# Designing a minibinder for a Streptomyces ricin B lectin domain-containing protein

The target is a ricin B lectin domain-containing protein from Streptomyces.

Target sequence: MATTGLLVLAMGNPASAATMEYNTASSDNSSVNSYYCAYAKNGAGWTLARGCFQPSGDIVFAKDNSADGWPVYTLWQNELKDSNGNWGLYRNGKCSWSGNAPSQGSCNKDMYEYSSKNAHGGVGSRVRVKSCVADLGDDTCSSWSTWILNA

Starting minibinder: QRLLRESAFKEFVRKLRERGFEVDEAVIRRARERYRESPAKFYRAVLQKVNGGKAVSQEEKFRIFALVKEAYKSN

Every structure and outcome here is a computed prediction, and none is a laboratory measurement.

## Tyr43→His, Arg44→Lys, Phe62→Leu and Lys69→Leu

What happens when the binder takes Tyr43→His and Arg44→Lys in helix 3, plus Phe62→Leu and Lys69→Leu in helix 4?

Result: The candidate ranks far worse than the start and cannot be placed reliably on the target. The original Tyr43 and Arg44 hydrogen-bond to the target's Ser98, Phe62 lies against its Pro71 and Ser96 through Ser98, and Lys69 meets its Leu136. With four contacting residues changed, none can be blamed alone.

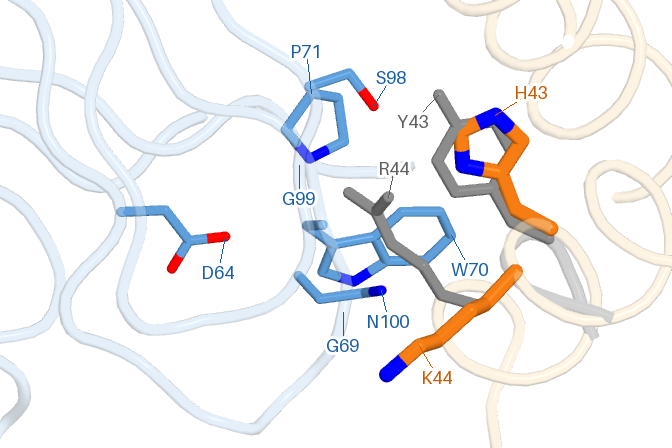
Arg44→Lys and Tyr43→His, laid onto the earlier pose near target Gly69, Trp70 and Ser98, with old side chains gray, new ones orange and target residues blue. Throughout, dashed lines are the polar contacts of just the one model drawn; the text goes by what most predictions agree on, which may be fewer bonds.

## Arg44→Gln and Phe62→Arg

How does the binder fare with Arg44→Gln and Phe62→Arg?

Result: Computed binding goes down sharply, again without a dependable pose. Glutamine may be too short to replace Arg44's hydrogen bonds to the target's Gly69, Ser98 and Gly99, while arginine brings charge to the uncharged patch that Phe62 covers.

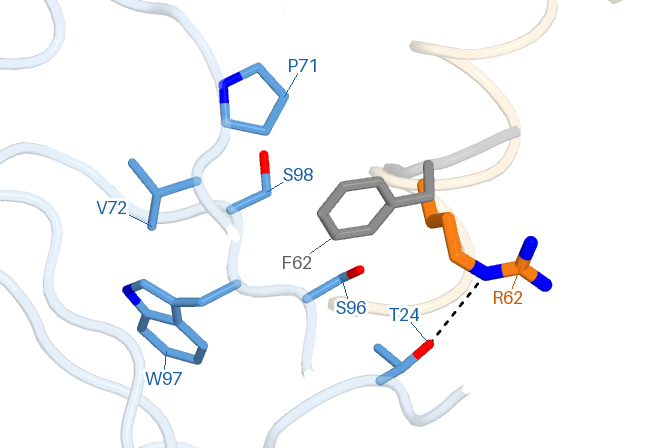
Phe62→Arg beside target Pro71, Ser96, Trp97 and Ser98.

## Ser7→Arg and Lys41→Tyr

What follows from Ser7→Arg in helix 1 and Lys41→Tyr in helix 3?

Result: The ranking is essentially unchanged, and the starting design stays. Binder position 7 makes no lasting contact either way. Tyr41 only grazes the target's Asp68 and Gly69, and the binder's Arg44 stops resting against target Gly99.

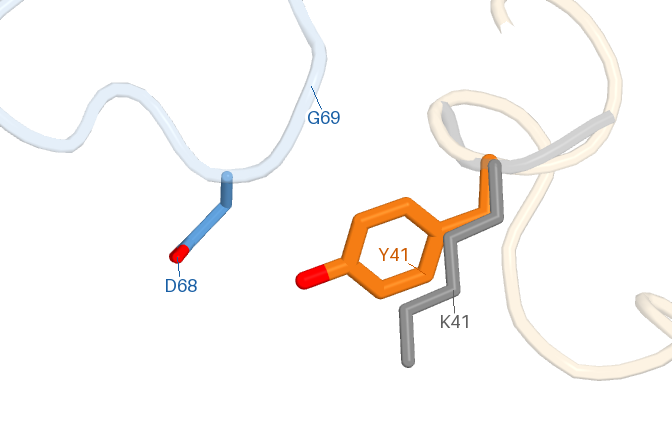
Lys41→Tyr near target Asp68 and Gly69.

## Gln58→Glu

What does Gln58→Glu, in helix 4, do on its own?

Result: This is a much poorer predicted binder. Like glutamine, Glu58 contacts the target's Trp97 and hydrogen-bonds to its Ser98 backbone. But the binder's Lys61 loses its bond to that backbone, and Arg44 switches from the serine's side chain to its backbone. Swapping a neutral amide for a charged carboxylate may unsettle this shared network.

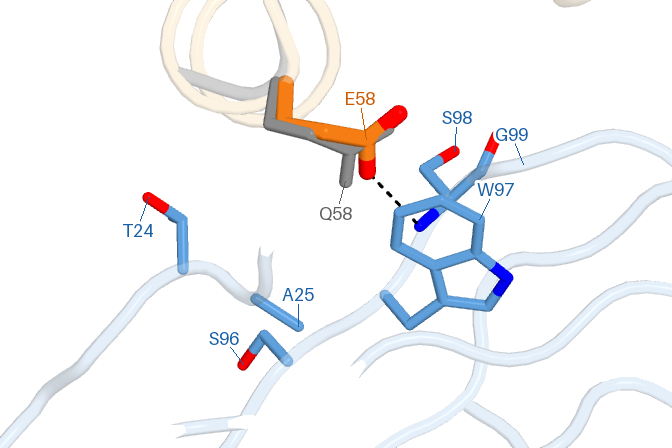
Gln58→Glu beside target Trp97 and Ser98.

## Arg63→Glu

How does the charge reversal Arg63→Glu in helix 4 affect the prediction?

Result: The candidate comes out about level and is not kept. Neither side chain engages the target, which probably explains the tolerance.

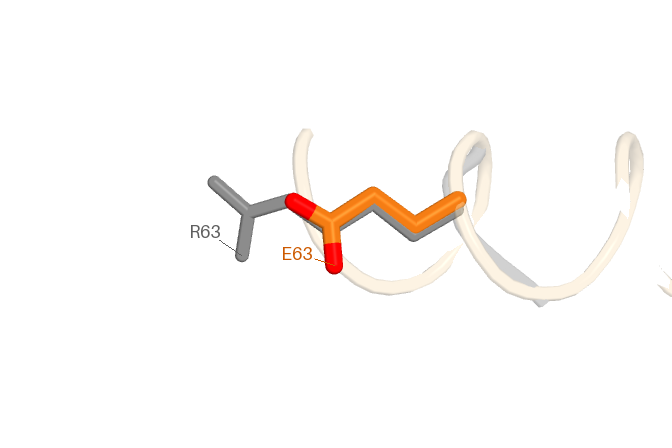
Arg63→Glu, with no target residue close enough to draw.

## Glu59→Gly and Phe65→Tyr

What comes of pairing Glu59→Gly with Phe65→Tyr in helix 4?

Result: The pair comes out far behind in the prediction. Tyr65 keeps phenylalanine's contacts with the target's Trp70, Pro71 and Ala134 and adds a hydrogen bond to its Asp135 backbone. Gly59, however, nearly loses touch with target Thr24. Glycine can also weaken a helix, though the two effects are not separated here.

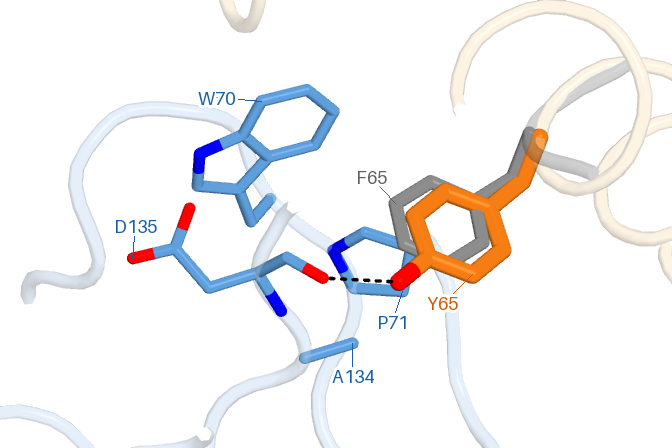
Phe65→Tyr among target Trp70, Pro71, Ala134 and Asp135.

## Pro39→Arg, Lys61→His, Phe62→Leu and Val68→Ala

Where does the binder land with Pro39→Arg in helix 3 and Lys61→His, Phe62→Leu and Val68→Ala in helix 4?

Result: It ranks far worse. Arg39 gains a salt bridge to the target's Asp135, His61 adds a hydrogen bond to its Ser98, and Ala68 skims its Leu136. Yet Leu62 trades target Trp97 for Thr24, and the binder's Tyr43 and Arg44 lose hydrogen bonds to target Ser98 and Gly69, respectively. The new polar contacts apparently cannot offset the disruption.

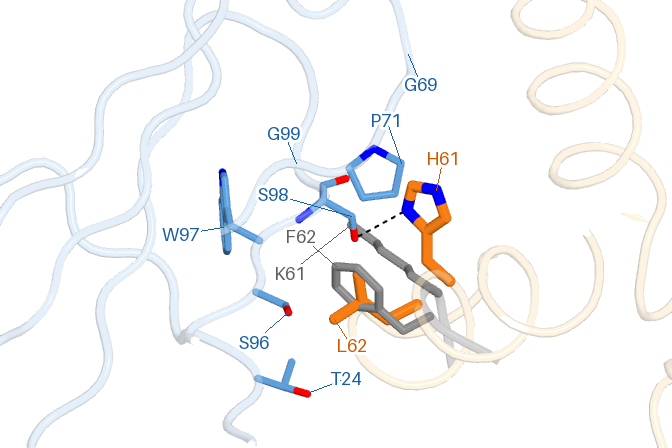
Phe62→Leu and Lys61→His near target Thr24, Pro71, Trp97 and Ser98.

## Ala40→Gly and Lys41→Tyr

What if Ala40→Gly accompanies Lys41→Tyr in helix 3?

Result: Computed binding goes up, making this the best design so far. Gly40 only brushes the target's Gly69 and Trp70, where alanine sat firmly, but Tyr41 now settles against its Asp68 and Gly69. Since Tyr41 gave no gain alongside Arg7, removing the neighboring methyl group may let the ring approach. The binder's Phe62 also gains target Thr24 as Glu59 loses it, and Val68 reaches target Trp70.

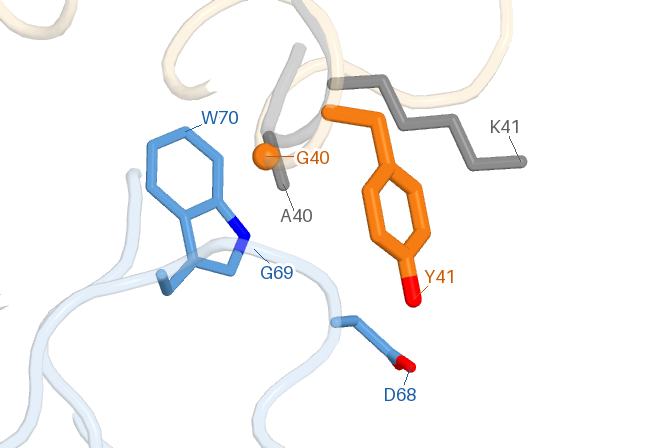
Ala40→Gly and Lys41→Tyr beside target Asp68, Gly69 and Trp70.

## Gln48→Glu

With Gly40 and Tyr41 in place, what does Gln48→Glu in helix 3 do?

Result: It ranks better, and Glu48 is carried forward. Both side chains make only glancing contact with the target's Asn100, so the contacts do not explain the gain.

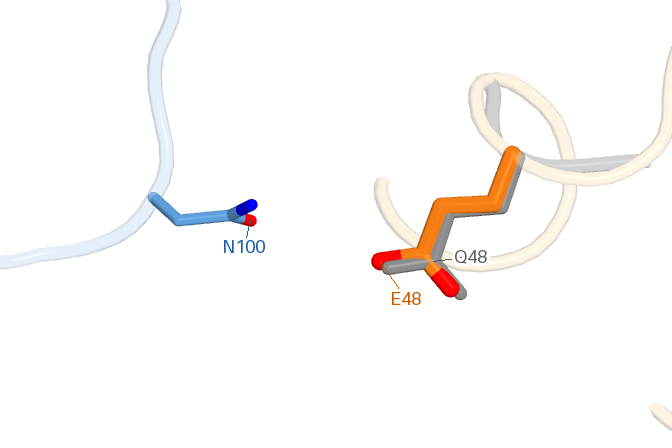
Gln48→Glu near target Asn100.

## Arg44→Gln, Phe62→Asp, Phe65→Ala and Tyr72→Met

How does the design respond to Arg44→Gln, Phe62→Asp, Phe65→Ala and Tyr72→Met?

Result: It falls far behind in the prediction, and no trustworthy complex emerges. Along with Arg44, it gives up three helix 4 rings: both phenylalanines around the target's Pro71, and the tyrosine against its Leu136. That probably removes much of the nonpolar interface.

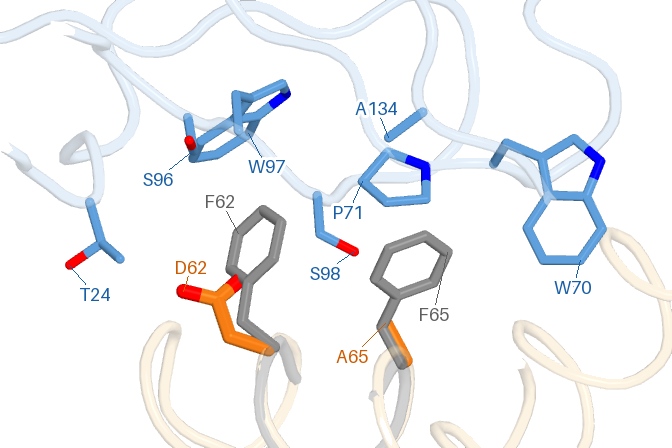
Phe62→Asp and Phe65→Ala, laid onto the earlier pose near target Trp70, Pro71, Trp97 and Ala134.

## Arg30→Glu, Arg32→Asn, Arg63→Glu and Phe65→Tyr

What about Arg30→Glu and Arg32→Asn in helix 2, together with Arg63→Glu and Phe65→Tyr?

Result: This is a better predicted binder, and all four substitutions join the best design so far. Only position 65 engages the target. Tyrosine keeps the old ring contacts, takes up target Leu136 as the binder's Pro39 lets it go, and hydrogen-bonds to the backbone of target Ala134 and Leu136.

Its hydroxyl is a plausible source of the gain, but the three arginine replacements also lower the binder's net charge. Tyr65 lost earlier alongside Gly59, so any benefit seems to depend on context.

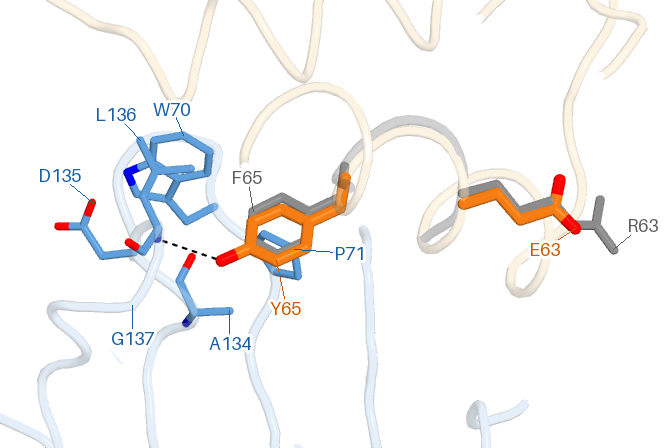
Phe65→Tyr and Arg63→Glu, shown with target Trp70, Pro71, Ala134 and Leu136.

## Tyr41→Phe, Gln58→Glu, Glu59→His and Tyr65→Leu

How does a candidate with Tyr41→Phe, Gln58→Glu, Glu59→His and Tyr65→Leu compare?

Result: Computed binding drops steeply. Phe41 holds its place and adds a backbone hydrogen bond to the target's Asp68. But Glu58 leaves target Trp97 and Ser98, His59 lacks the hydrogen bond Glu59 now makes to target Thr24, and Leu65 retains only target Trp70. Glu58 was costly alone, so it probably contributes here.

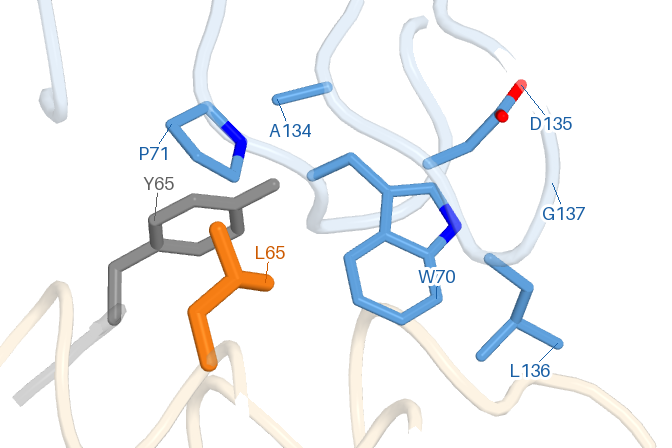
Tyr65→Leu near target Trp70, Pro71, Ala134 and Leu136.

## Arg44→Tyr, Lys61→Met, Phe62→Tyr and Tyr65→Met

What is the effect of Arg44→Tyr, Lys61→Met, Phe62→Tyr and Tyr65→Met?

Result: The candidate ranks far worse, and its position on the target is uncertain. Methionine side chains cannot reproduce the hydrogen bonds from Lys61 to the target's Ser98 or from Tyr65 to its Ala134 and Leu136. With binder positions 44 and 62 also changed, the cause remains open.

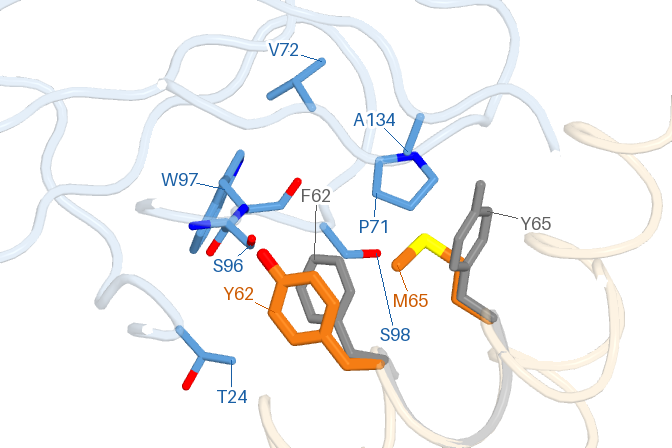
Tyr65→Met and Phe62→Tyr, laid onto the earlier pose near target Pro71, Trp97, Ser98 and Ala134.

## Gln58→Tyr

What happens with Gln58→Tyr alone?

Result: It comes out far behind in the prediction. The ring lies against the target's Ser26 and Trp97 but gives up glutamine's hydrogen bond to the Ser98 backbone, and the binder's Tyr43 loses target Trp70. Taken with Glu58, this suggests the site suits a neutral amide of modest size.

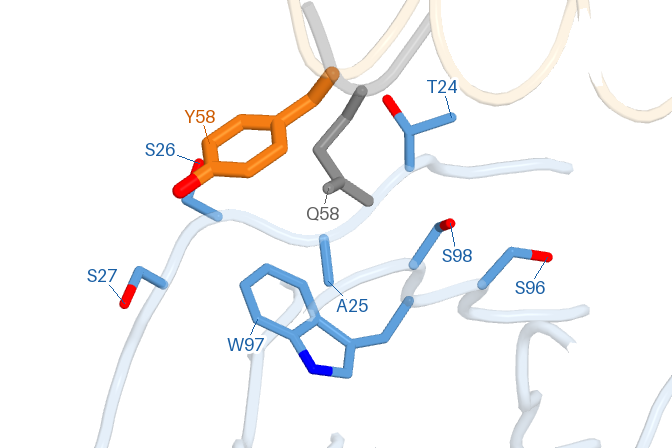
Gln58→Tyr near target Ser26, Trp97 and Ser98.

## Pro39→Trp

How does Pro39→Trp, in helix 3, change the ranking?

Result: The candidate is a far poorer predicted binder. Trp39 keeps proline's contact with the target's Trp70 and reaches its Leu136, while the binder's Tyr65 loses both its contact and its hydrogen bond with that leucine. The large ring may crowd the site, or proline's rigidity may help shape the helix.

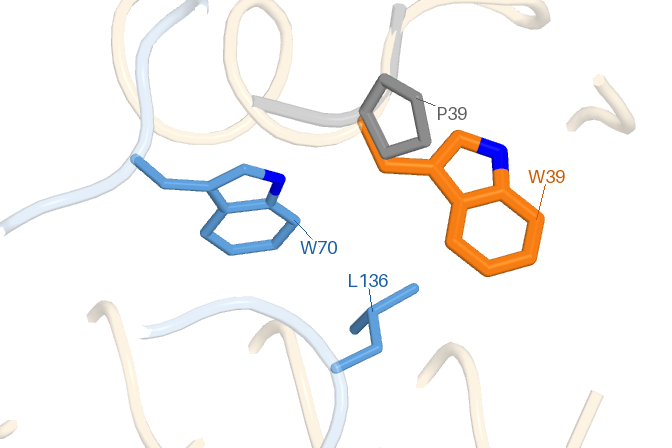
Pro39→Trp beside target Trp70 and Leu136.

## Arg2→Glu, Tyr41→Phe, Arg44→Ala and Phe62→Leu

What do Arg2→Glu near the binder's N-terminus, Tyr41→Phe, Arg44→Ala and Phe62→Leu do together?

Result: Computed binding goes down a long way. Glu2 loses a faint contact with the target's Leu136, and Phe41 keeps tyrosine's contacts. The likelier causes are Ala44, which forfeits all of arginine's hydrogen bonds, and Leu62, which no longer reaches target Trp97 or Ser98. The binder's Tyr65 also swaps its backbone bonds for one to target Asp135.

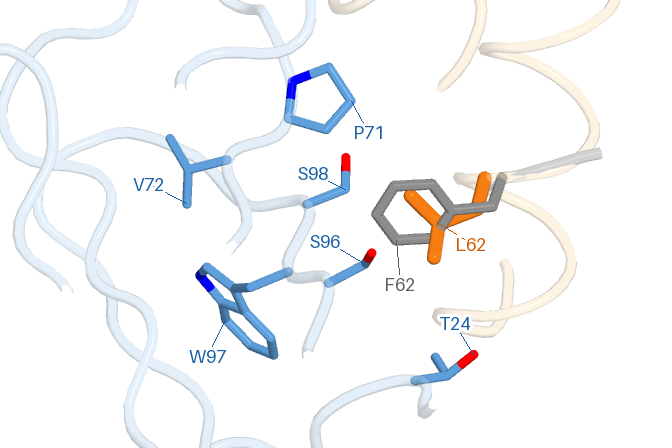
Phe62→Leu near target Thr24, Pro71, Ser96, Trp97 and Ser98.

## Lys69→Arg

What does Lys69→Arg in helix 4 bring?

Result: The ranking hardly moves, so lysine stays. Both long side chains rest against the target's Leu136. The binder's Tyr65 loses its hold on that leucine as Pro39 regains contact, which suggests that this loss alone does not explain the Trp39 outcome.

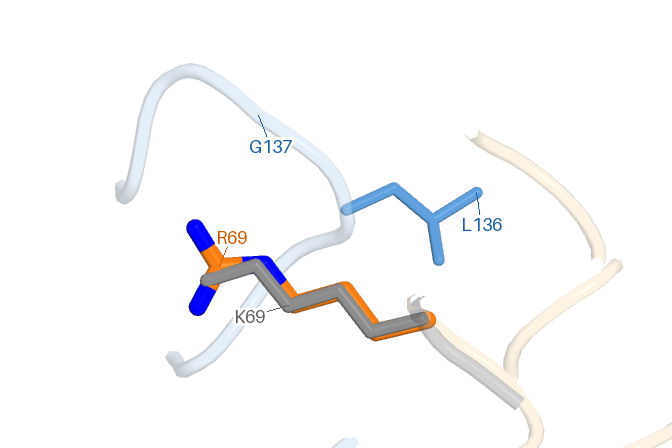
Lys69→Arg beside target Leu136 and Gly137.

## The final design

The best design overall carries Arg30→Glu, Arg32→Asn, Ala40→Gly, Lys41→Tyr, Gln48→Glu, Arg63→Glu and Phe65→Tyr. It ranks far better than the start, and its interface is predicted with confidence.

Final sequence: QRLLRESAFKEFVRKLRERGFEVDEAVIREANERYRESPGYFYRAVLEKVNGGKAVSQEEKFEIYALVKEAYKSN

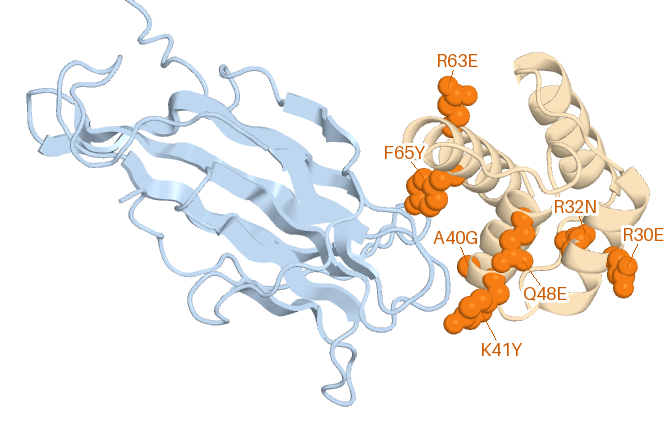
The whole final complex, with the target pale blue, the binder pale orange and side chains that differ from the start as orange spheres.

## What this target wants from a binder

The predictions favor hydrogen bonds converging on the target's Ser98 from binder Tyr43, Arg44, Gln58 and Lys61, with the long arginine also reaching the backbone of target Gly69 and Gly99. Neutral glutamine at binder position 58 has the most direct support, since glutamate and tyrosine each rank far worse alone.

They also favor aromatic rings on helix 4: Phe62 across the target's Pro71 and Trp97, and Tyr65 between its Trp70 and the Ala134–Leu136 loop. Every candidate replacing Arg44 or Phe62 ranks far worse, though always with other substitutions. At the edges, binder Glu59 hydrogen-bonds to target Thr24, while Tyr72 and either lysine or arginine at 69 cover target Leu136.

On helix 3, the predictions prefer compact Pro39, the pairing of Gly40 with Tyr41 by the target's Asp68 and Gly69, and, for unclear reasons, Glu48. They disfavor bulk at binder position 39, and combinations that strip the central rings or disturb the bonds around target Ser98, even when new contacts appear elsewhere.